Mutating a nanobody against a Thorarchaeota DUF3303 protein

The target was the DUF3303 domain-containing protein from Candidatus Thorarchaeota.

Target sequence: MKYLIEWEMKPKYRKESIKAIENFKQPKEIKTVFAAHFCVASSRGVAVVEVDDVKFIHKALSPMLGFVNFKVTPVLPLFDE

Starting nanobody: QVQLQESGGGTVQPGGSLKLSCSAAPESGFDVGIMGWFRQAPGQEREFVAGIRLDDGETYYADSVKGRFTISRDNAMNAVYLQMNSVKAEDTAVYYCAADALYYEDGSYIFEDYWGQGTQVTVSS

In silico complex, binder last:
């Protein structure tokens, strides 16, 4: 299943967030569909991944505890392709 | 919701030790994946101290506490502990337990942080 991942970094934890990103290791269970991008002029971001269980996403993002909230929405293609 | 209850704060001499505890009470439908500790000194922003992943026990530490503090878990008690050793004056702060839980709402999965009330740790000569 593909998931849209949306987040917003809390400004006061910027150093901690950057360190967690630098140490991030994406698990093999998670396939990137659309690489993480910043929303311009904001602290928000988006990515799309494919994974069998949403709990793998939650586990992978554990180093972001207290720094970032996430919204993870299952998505399907608008057209058959 | 996830309710968090901290305990174990107090006064300790420099170089001494103190152990903090936090228990979690998640409501039905809330899956707590990680717990940890933050701290806030007077006039400072709240800063990360340590975290632990509940499913496999993987730990994370701020550089300022590595080698001195140890986080651990007891999943049977729904609890985490922060063992503070070789404490310094700079460790004086209110220590907050934090949890990140997964729950489902309106077609989406939400990863959200929950916080305890805080417990005071004072390092004094």
């Amino acid at each position: 299943m593909k998931y849209l991942i949306e987040w917003e970094m809390k400004p006061k934890y910027r150093k901690e967030s950057i360190k967690a990103i630098e140490n991030f290791k994406q698990p093999k269970e998670i396939k990137t569909v659309f690489a993480a991008h910043f929303c311009v002029a904001s602290s928000r971001g988006v990515a799309v991944v494919e994974v069998d269980d949403v709990k793998f996403i939650h586990k992978a993002l554990s180093p972001m505890l207290g720094f970032v909230n996430f919204k993870v929405t299952p998505v399907l293609p608008l057209f058959d392709e | 919701q996830v309710q968090l209850q901290e305990s174990g704060g107090g006064t300790v001499q420099p170089g001494g030790s103190l152990k903090l505890s936090c228990s979690a009470a998640p409501e039905s439908g809330f899956d707590v994946g990680i717990m940890g500790w933050f701290r806030q000194a007077p006039g400072q922003e709240r800063e990360f101290v340590a975290g632990i992943r509940l499913d496999d026990g993987e730990t994370y530490y701020a550089d300022s506490v590595k080698g001195r503090f140890t986080i651990s878990r007891d999943n049977a008690m729904n609890a985490v502990y922060l063992q503070m050793n070789s404490v310094k004056a700079e460790d004086t702060a209110v220590y907050y337990c934090a949890a990140d839980a997964l729950y489902y709402e309106d077609g989406s999965y939400i990863f959200e942080d929950y916080w305890g009330q805080g417990t005071q740790v004072t390092v004094s000569s």

All the structures and binding outcomes described here were predicted by computer, not measured.

The first round changed the nanobody from S to Y at position 108 and F to H at position 111, both in CDR3, numbering sequentially along the chain. The pair was predicted to be strongly deleterious. S108 had hydrogen-bonded to the target's T73, while F111 had rested against target residues I57, H58, L61, F70 and V72. The mutant could not be placed reliably, leaving no new contacts to inspect, and the starting design remained the parent.

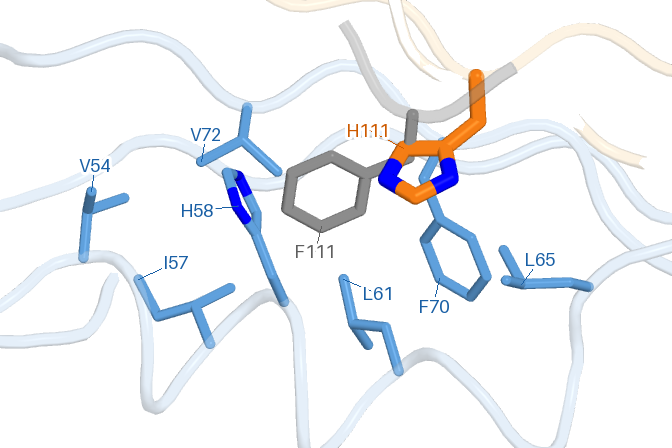
F to H at position 111, with the old side chain gray, the new one orange, and target residues including I57, L61 and F70 blue. Dashes in these pictures mark polar contacts in a single prediction; the text goes by what most predictions agree on, which may be fewer bonds.

Round two tried F to I at position 111 and E to Q at position 112, and was predicted to be beneficial. I111 kept the backbone hydrogen bond to target F70 and the packing against H58 and F70, but gave up I57, L61 and V72. Position 112 only grazed target N69, before and after. Elsewhere, the binder's D113 gained a hydrogen bond to N69 while other polar contacts disappeared, so the contacts did not readily explain the gain. This design became the parent.

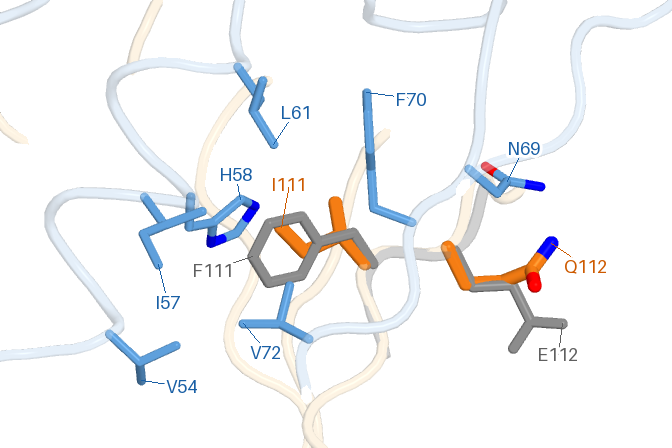
F to I at position 111 and E to Q at position 112, near target H58, N69 and F70.

Next came L to E at position 102 and Y to F at position 109, both in CDR3, with a strongly deleterious prediction. L102 had leaned on target H58, and Y109 on target Y3 and V54, with a backbone hydrogen bond to V72. No dependable binding arrangement emerged, and the two effects could not be separated.

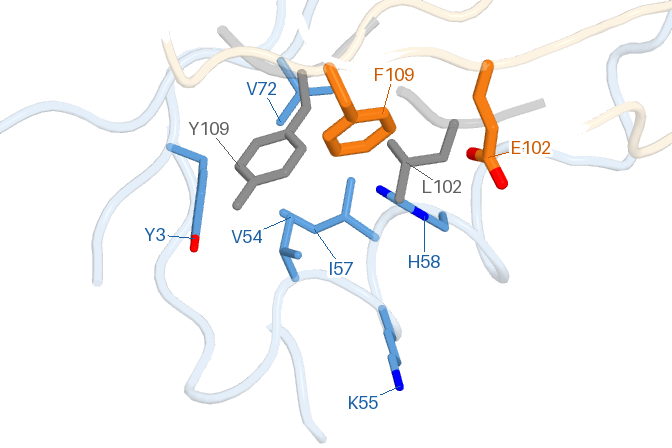
Y to F at position 109 and L to E at position 102, near target Y3, V54 and H58.

In round four, R to N at position 53 in CDR2 and A to W at position 98 in CDR3 were predicted to be severely deleterious. R53 had packed against target K59 and S62, despite sharing the lysine's positive charge, and A98 had just reached target L65. Tryptophan may have been too bulky there, but the modelled complex was too uncertain to tell.

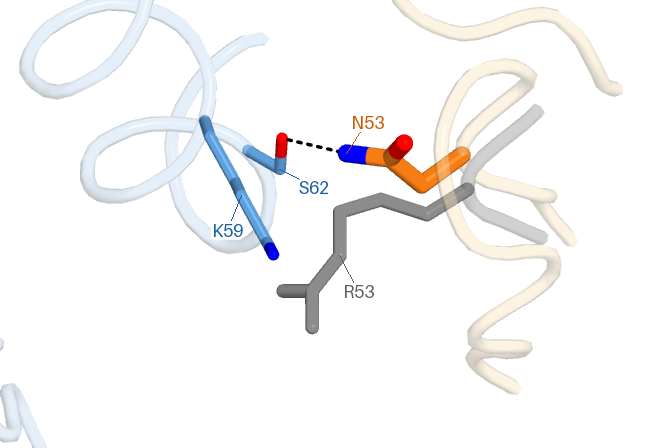
R to N at position 53, beside target K59 and S62.

Round five paired R to W at position 53 with L to Q at position 102. The prediction was again strongly deleterious. The mutations replaced the side chains lying against target K59, S62 and H58, and left no credible docking. Removing the like charge beside K59 had not been enough to help in either pairing.

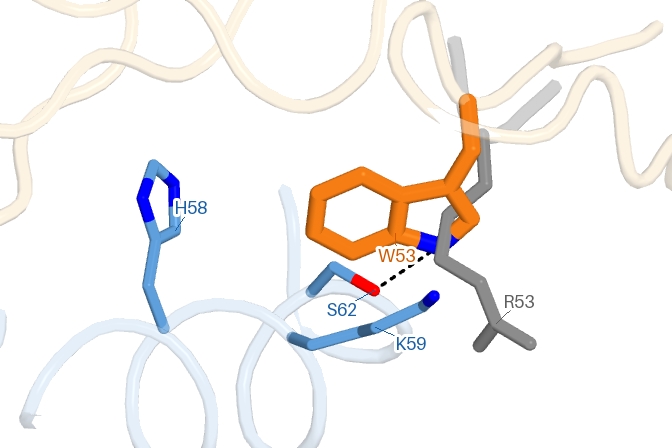
R to W at position 53, with target H58, K59 and S62.

The sixth round, I to L at position 34 in CDR1 and L to N at position 102, was predicted to be highly deleterious. I34 had sat against target S62 and L65, and L102 against H58, but the mutant had no settled position. Every polar replacement of L102 had now ended this way, suggesting a need for a nonpolar contact, although none was tested alone.

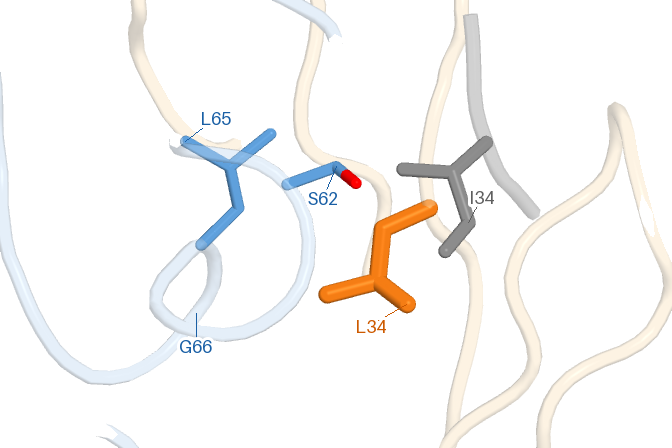
I to L at position 34, near target S62, L65 and G66.

Round seven brought G to H at position 33 in CDR1 and Y to I at position 109, a combination predicted to be strongly deleterious. G33 had scarcely met target H58, whereas the Y109 ring had covered target Y3 and V54. Crowding at the glycine or loss of the ring could have been responsible, but there was no trustworthy structure to decide between them.

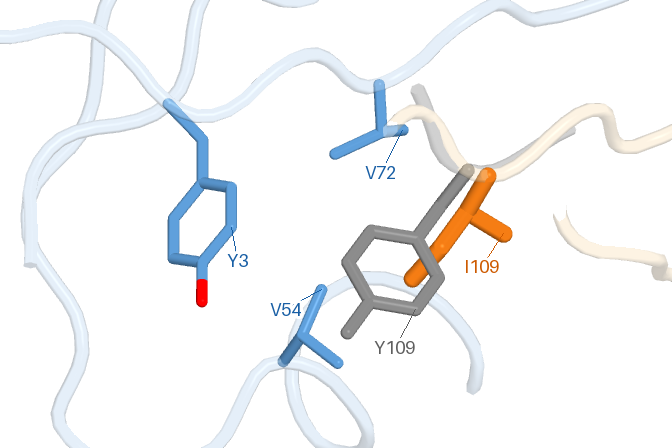
Y to I at position 109, with target Y3, V54 and V72.

For round eight, D to Q at position 55 in CDR2 and I to V at position 110 in CDR3, the predicted effect was deleterious. The uncharged Q55 lost the salt bridge to target K59. The shorter V110 no longer lay against target K71 and only brushed F70. Either loss could have mattered, since a lysine offers both a charged tip and a nonpolar stem.

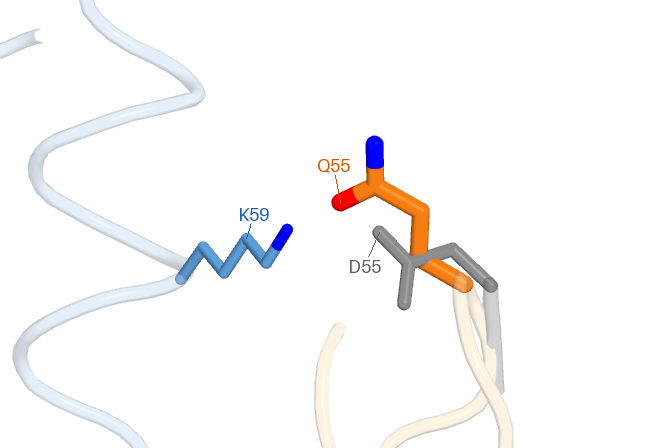
D to Q at position 55, beside target K59.

Round nine combined S to G at position 108 with Y to F at position 109, and was predicted to be deleterious. F109 preserved the tyrosine's contacts with target Y3, V54 and V72. Glycine, however, lost the serine's hydrogen bond to target T73 and its packing against K71 and T73, making position 108 the likelier cause.

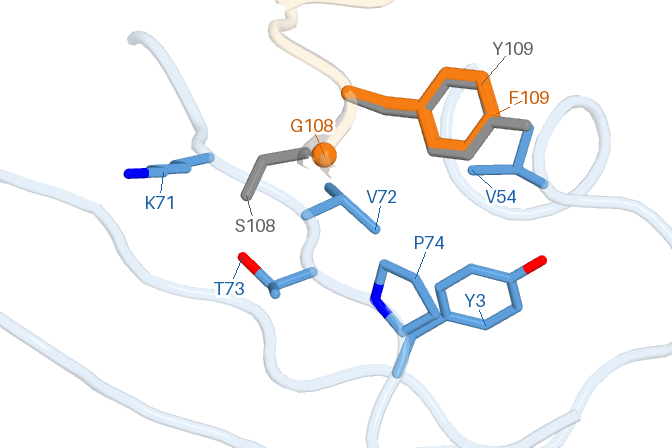
Y to F at position 109 and S to G at position 108, near target Y3, V54, K71 and T73.

In round ten, S to D at position 108 and D to E at position 113 gave a strongly deleterious prediction. S108 had bonded to target T73, while D113, late in CDR3, had formed a salt bridge with target K10 and hydrogen bonds with N69. The mutant's placement was unresolved. Glutamate preserves charge, so any harm it did presumably came from its extra length.

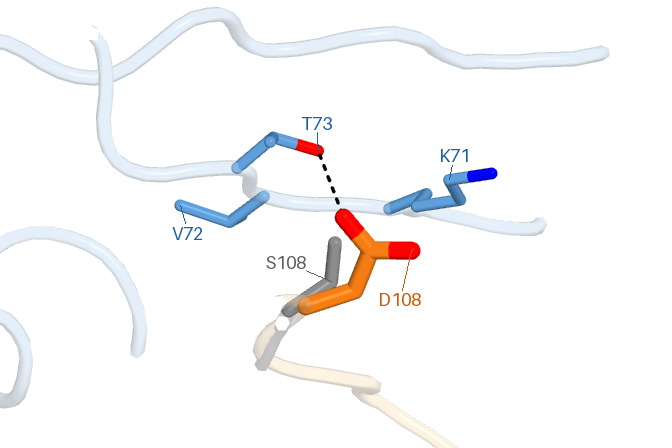
S to D at position 108, with target K71, V72 and T73.

Round eleven introduced I to T at position 34 and, in CDR2, Y to F at position 60. Together they were predicted to be beneficial. Threonine, branched like isoleucine but bearing a hydroxyl, stayed against target S62 and L65 and added a hydrogen bond to S62. F60 kept the contact with target P63 and also reached S62, which the binder's R53 released. A better fit around that serine plausibly explained the gain, and both mutations passed into the new parent.

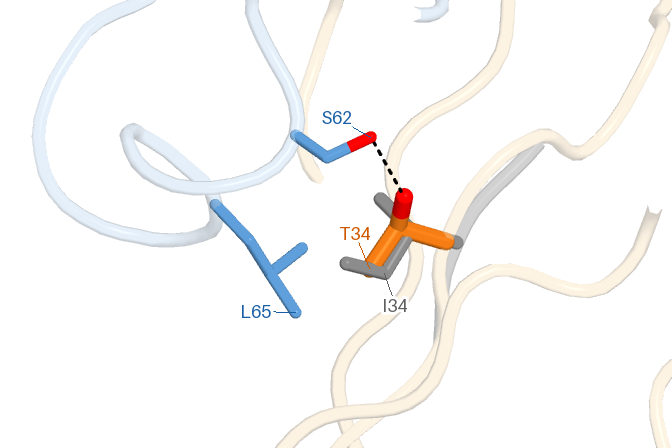
I to T at position 34, beside target S62 and L65.

The twelfth round, G to D at position 33 and I to T at position 110, was predicted to be deleterious. D33 gained packing against target H58 and a hydrogen bond to S62, but T110 lost its hold on target K71. This echoed the valine result and suggested that isoleucine's nonpolar reach was useful, though the aspartate might have carried its own cost.

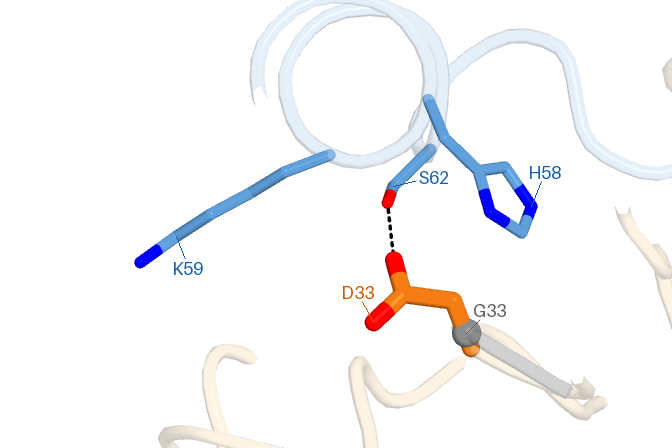
G to D at position 33, near target H58, K59 and S62.

Round thirteen made D to N at position 55 and, in CDR3, D to Y at position 100. The prediction was neutral. N55 gave up the salt bridge to target K59. D100 had hydrogen-bonded to target H58 and touched L65; tyrosine bonded to H58 through its backbone, spread across S62, M64, L65 and F70, and bonded to the backbone of V68. Gains and losses may have cancelled, and the parent was kept.

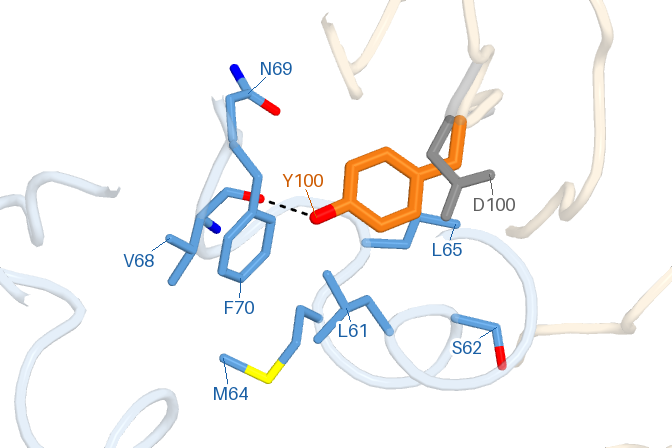
D to Y at position 100, among target S62, M64, L65, V68 and F70.

Then Y to Q at position 109 and I to H at position 111 were predicted to be severely deleterious. In the parent, these residues made backbone hydrogen bonds to V72 and F70 of a target strand, while packing against target Y3, V54, H58 and F70. No reliable complex was obtained, perhaps because polar side chains suited this largely nonpolar surface poorly.

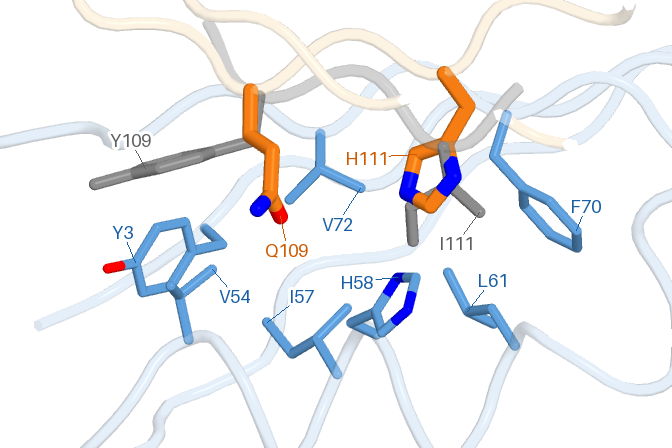
I to H at position 111 and Y to Q at position 109, near target Y3, H58, F70 and V72.

Round fifteen, D to T at position 100 and Y to K at position 109, also had a strongly deleterious prediction. It replaced the aspartate bonded to target H58 and put a charge where a ring had met target Y3 and V54. The new contacts could not be established, as in every round that made position 109 nonaromatic.

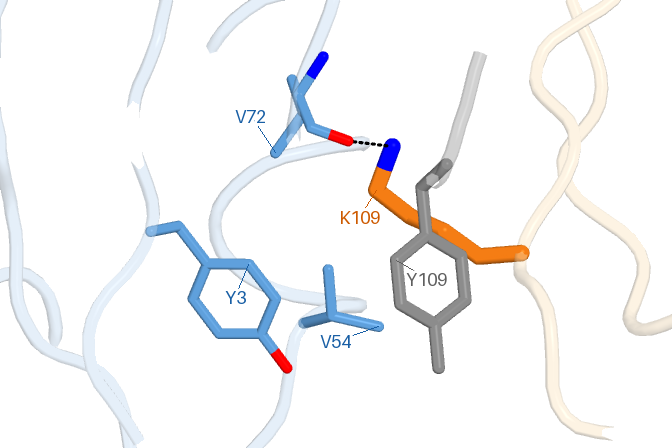
Y to K at position 109, with target Y3, V54 and V72.

In round sixteen, G to L at position 33 and D to Y at position 113 were predicted to be highly deleterious. L33 pressed against target H58 and K59, while its binder neighbour T34 lost its packing with S62 and L65. Y113 touched target G66 and kept a backbone hydrogen bond to N69, but lost the side-chain bond and the K10 salt bridge. Both a disturbed CDR1 and the missing charge could have contributed.

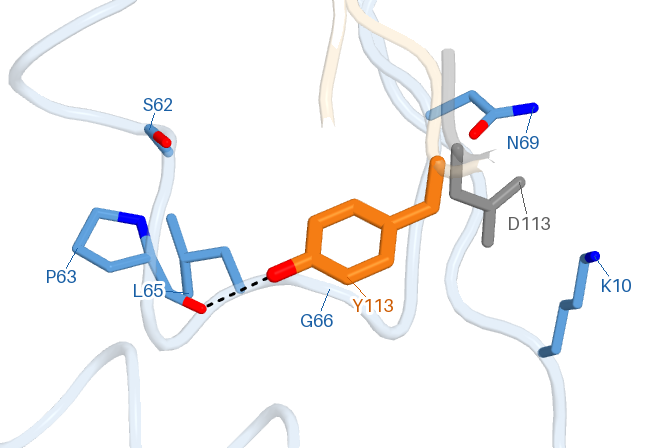
D to Y at position 113, near target K10, G66 and N69.

Round seventeen joined D to E at position 100 with I to N at position 111, and the predicted effect was strongly deleterious. E100 still bonded to target H58 and touched L65. N111 held on to target F70 but lost H58, and the binder's Y109 and I110 lost their packing against target Y3 and K71, respectively. A polar residue at 111 may have loosened this whole stretch.

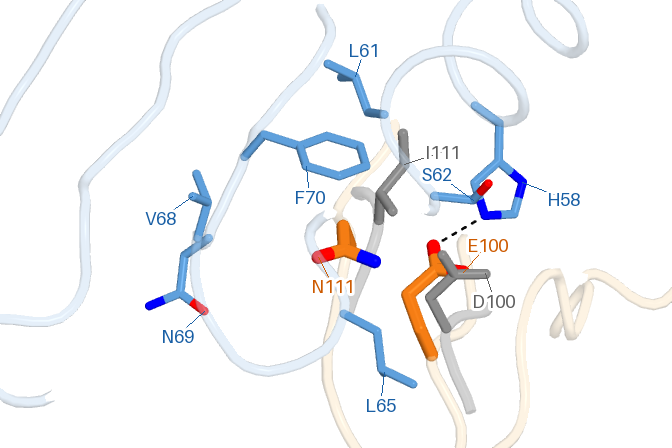
I to N at position 111 and D to E at position 100, with target H58, L65 and F70.

With G to Q at position 33 and L to F at position 102, round eighteen was predicted to be strongly deleterious. Q33 gained packing and a hydrogen bond with target H58, and F102 reached target V54 as well as H58. Elsewhere, the binder's D55 lost packing against K59, and its D113 lost a hydrogen bond to N69. The contacts did not clearly account for so large a decline.

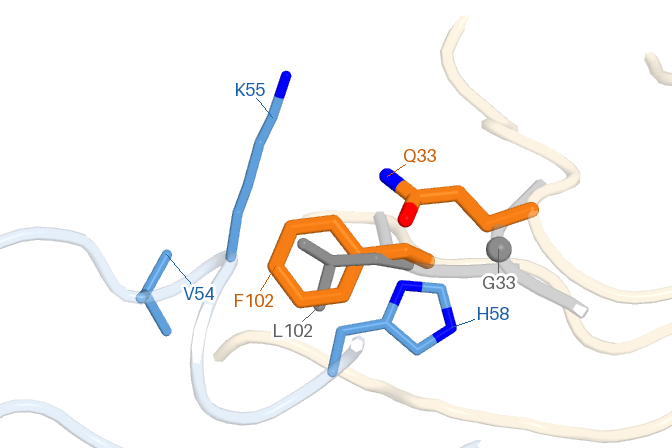
L to F at position 102 and G to Q at position 33, near target V54, K55 and H58.

Round nineteen combined D to Q at position 55 with S to D at position 108, and was predicted to be neutral, leaving the parent in place. Q55 lost the salt bridge to target K59, while D108 kept the contact with target K71 and the hydrogen bond to T73. Tolerance of this pair pointed to their earlier partners, V110 and E113, as the likelier problems in rounds eight and ten.

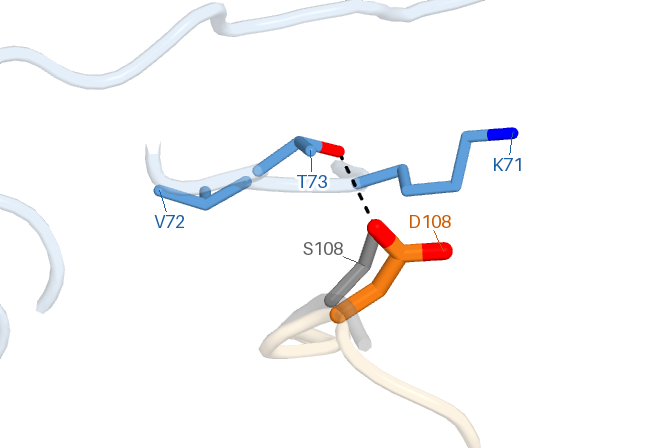
S to D at position 108, beside target K71, V72 and T73.

The best design was therefore the one from round eleven, carrying I to T at position 34, Y to F at position 60, F to I at position 111 and E to Q at position 112. It was predicted to be far better than the start, with moderate confidence in its modelled interface.

Final nanobody: QVQLQESGGGTVQPGGSLKLSCSAAPESGFDVGTMGWFRQAPGQEREFVAGIRLDDGETFYADSVKGRFTISRDNAMNAVYLQMNSVKAEDTAVYYCAADALYYEDGSYIIQDYWGQGTQVTVSS

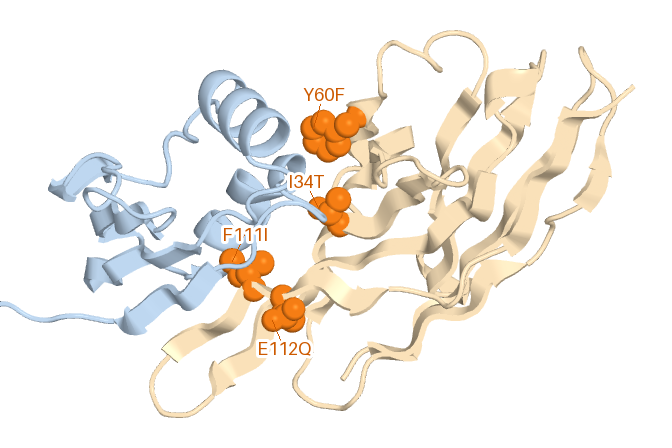
The whole final complex, with the target pale blue, the binder pale orange and the side chains that differ from the start as orange spheres.

Against this target, the predictions favored a CDR3 that paired its backbone with target F70 and V72. Along that stretch of the binder, they favored a small hydrogen-bonding residue at 108 facing target T73, an aromatic ring at 109 over Y3 and V54, and isoleucines at 110 and 111. They also favored leucine at 102 against target H58, and aspartate at 113 for target K10 and N69.

Around target S62, P63 and L65, the preferred binder combination was threonine at 34 with phenylalanine at 60. The salt bridge from binder position 55 appeared negotiable, and position 100 accepted tyrosine in one pairing. The framework's F38, F48 and W115 covered the target loop from L65 to F67, but were never varied.

The predictions argued against enlarging the binder's G33, shortening I110, replacing D113, or exchanging the residues at 102, 109 and 111 for more polar ones. Replacing R53 also fared poorly, and extra contacts alone did not assure improvement. Because the mutations always came in pairs, each preference at a single position remained an inference.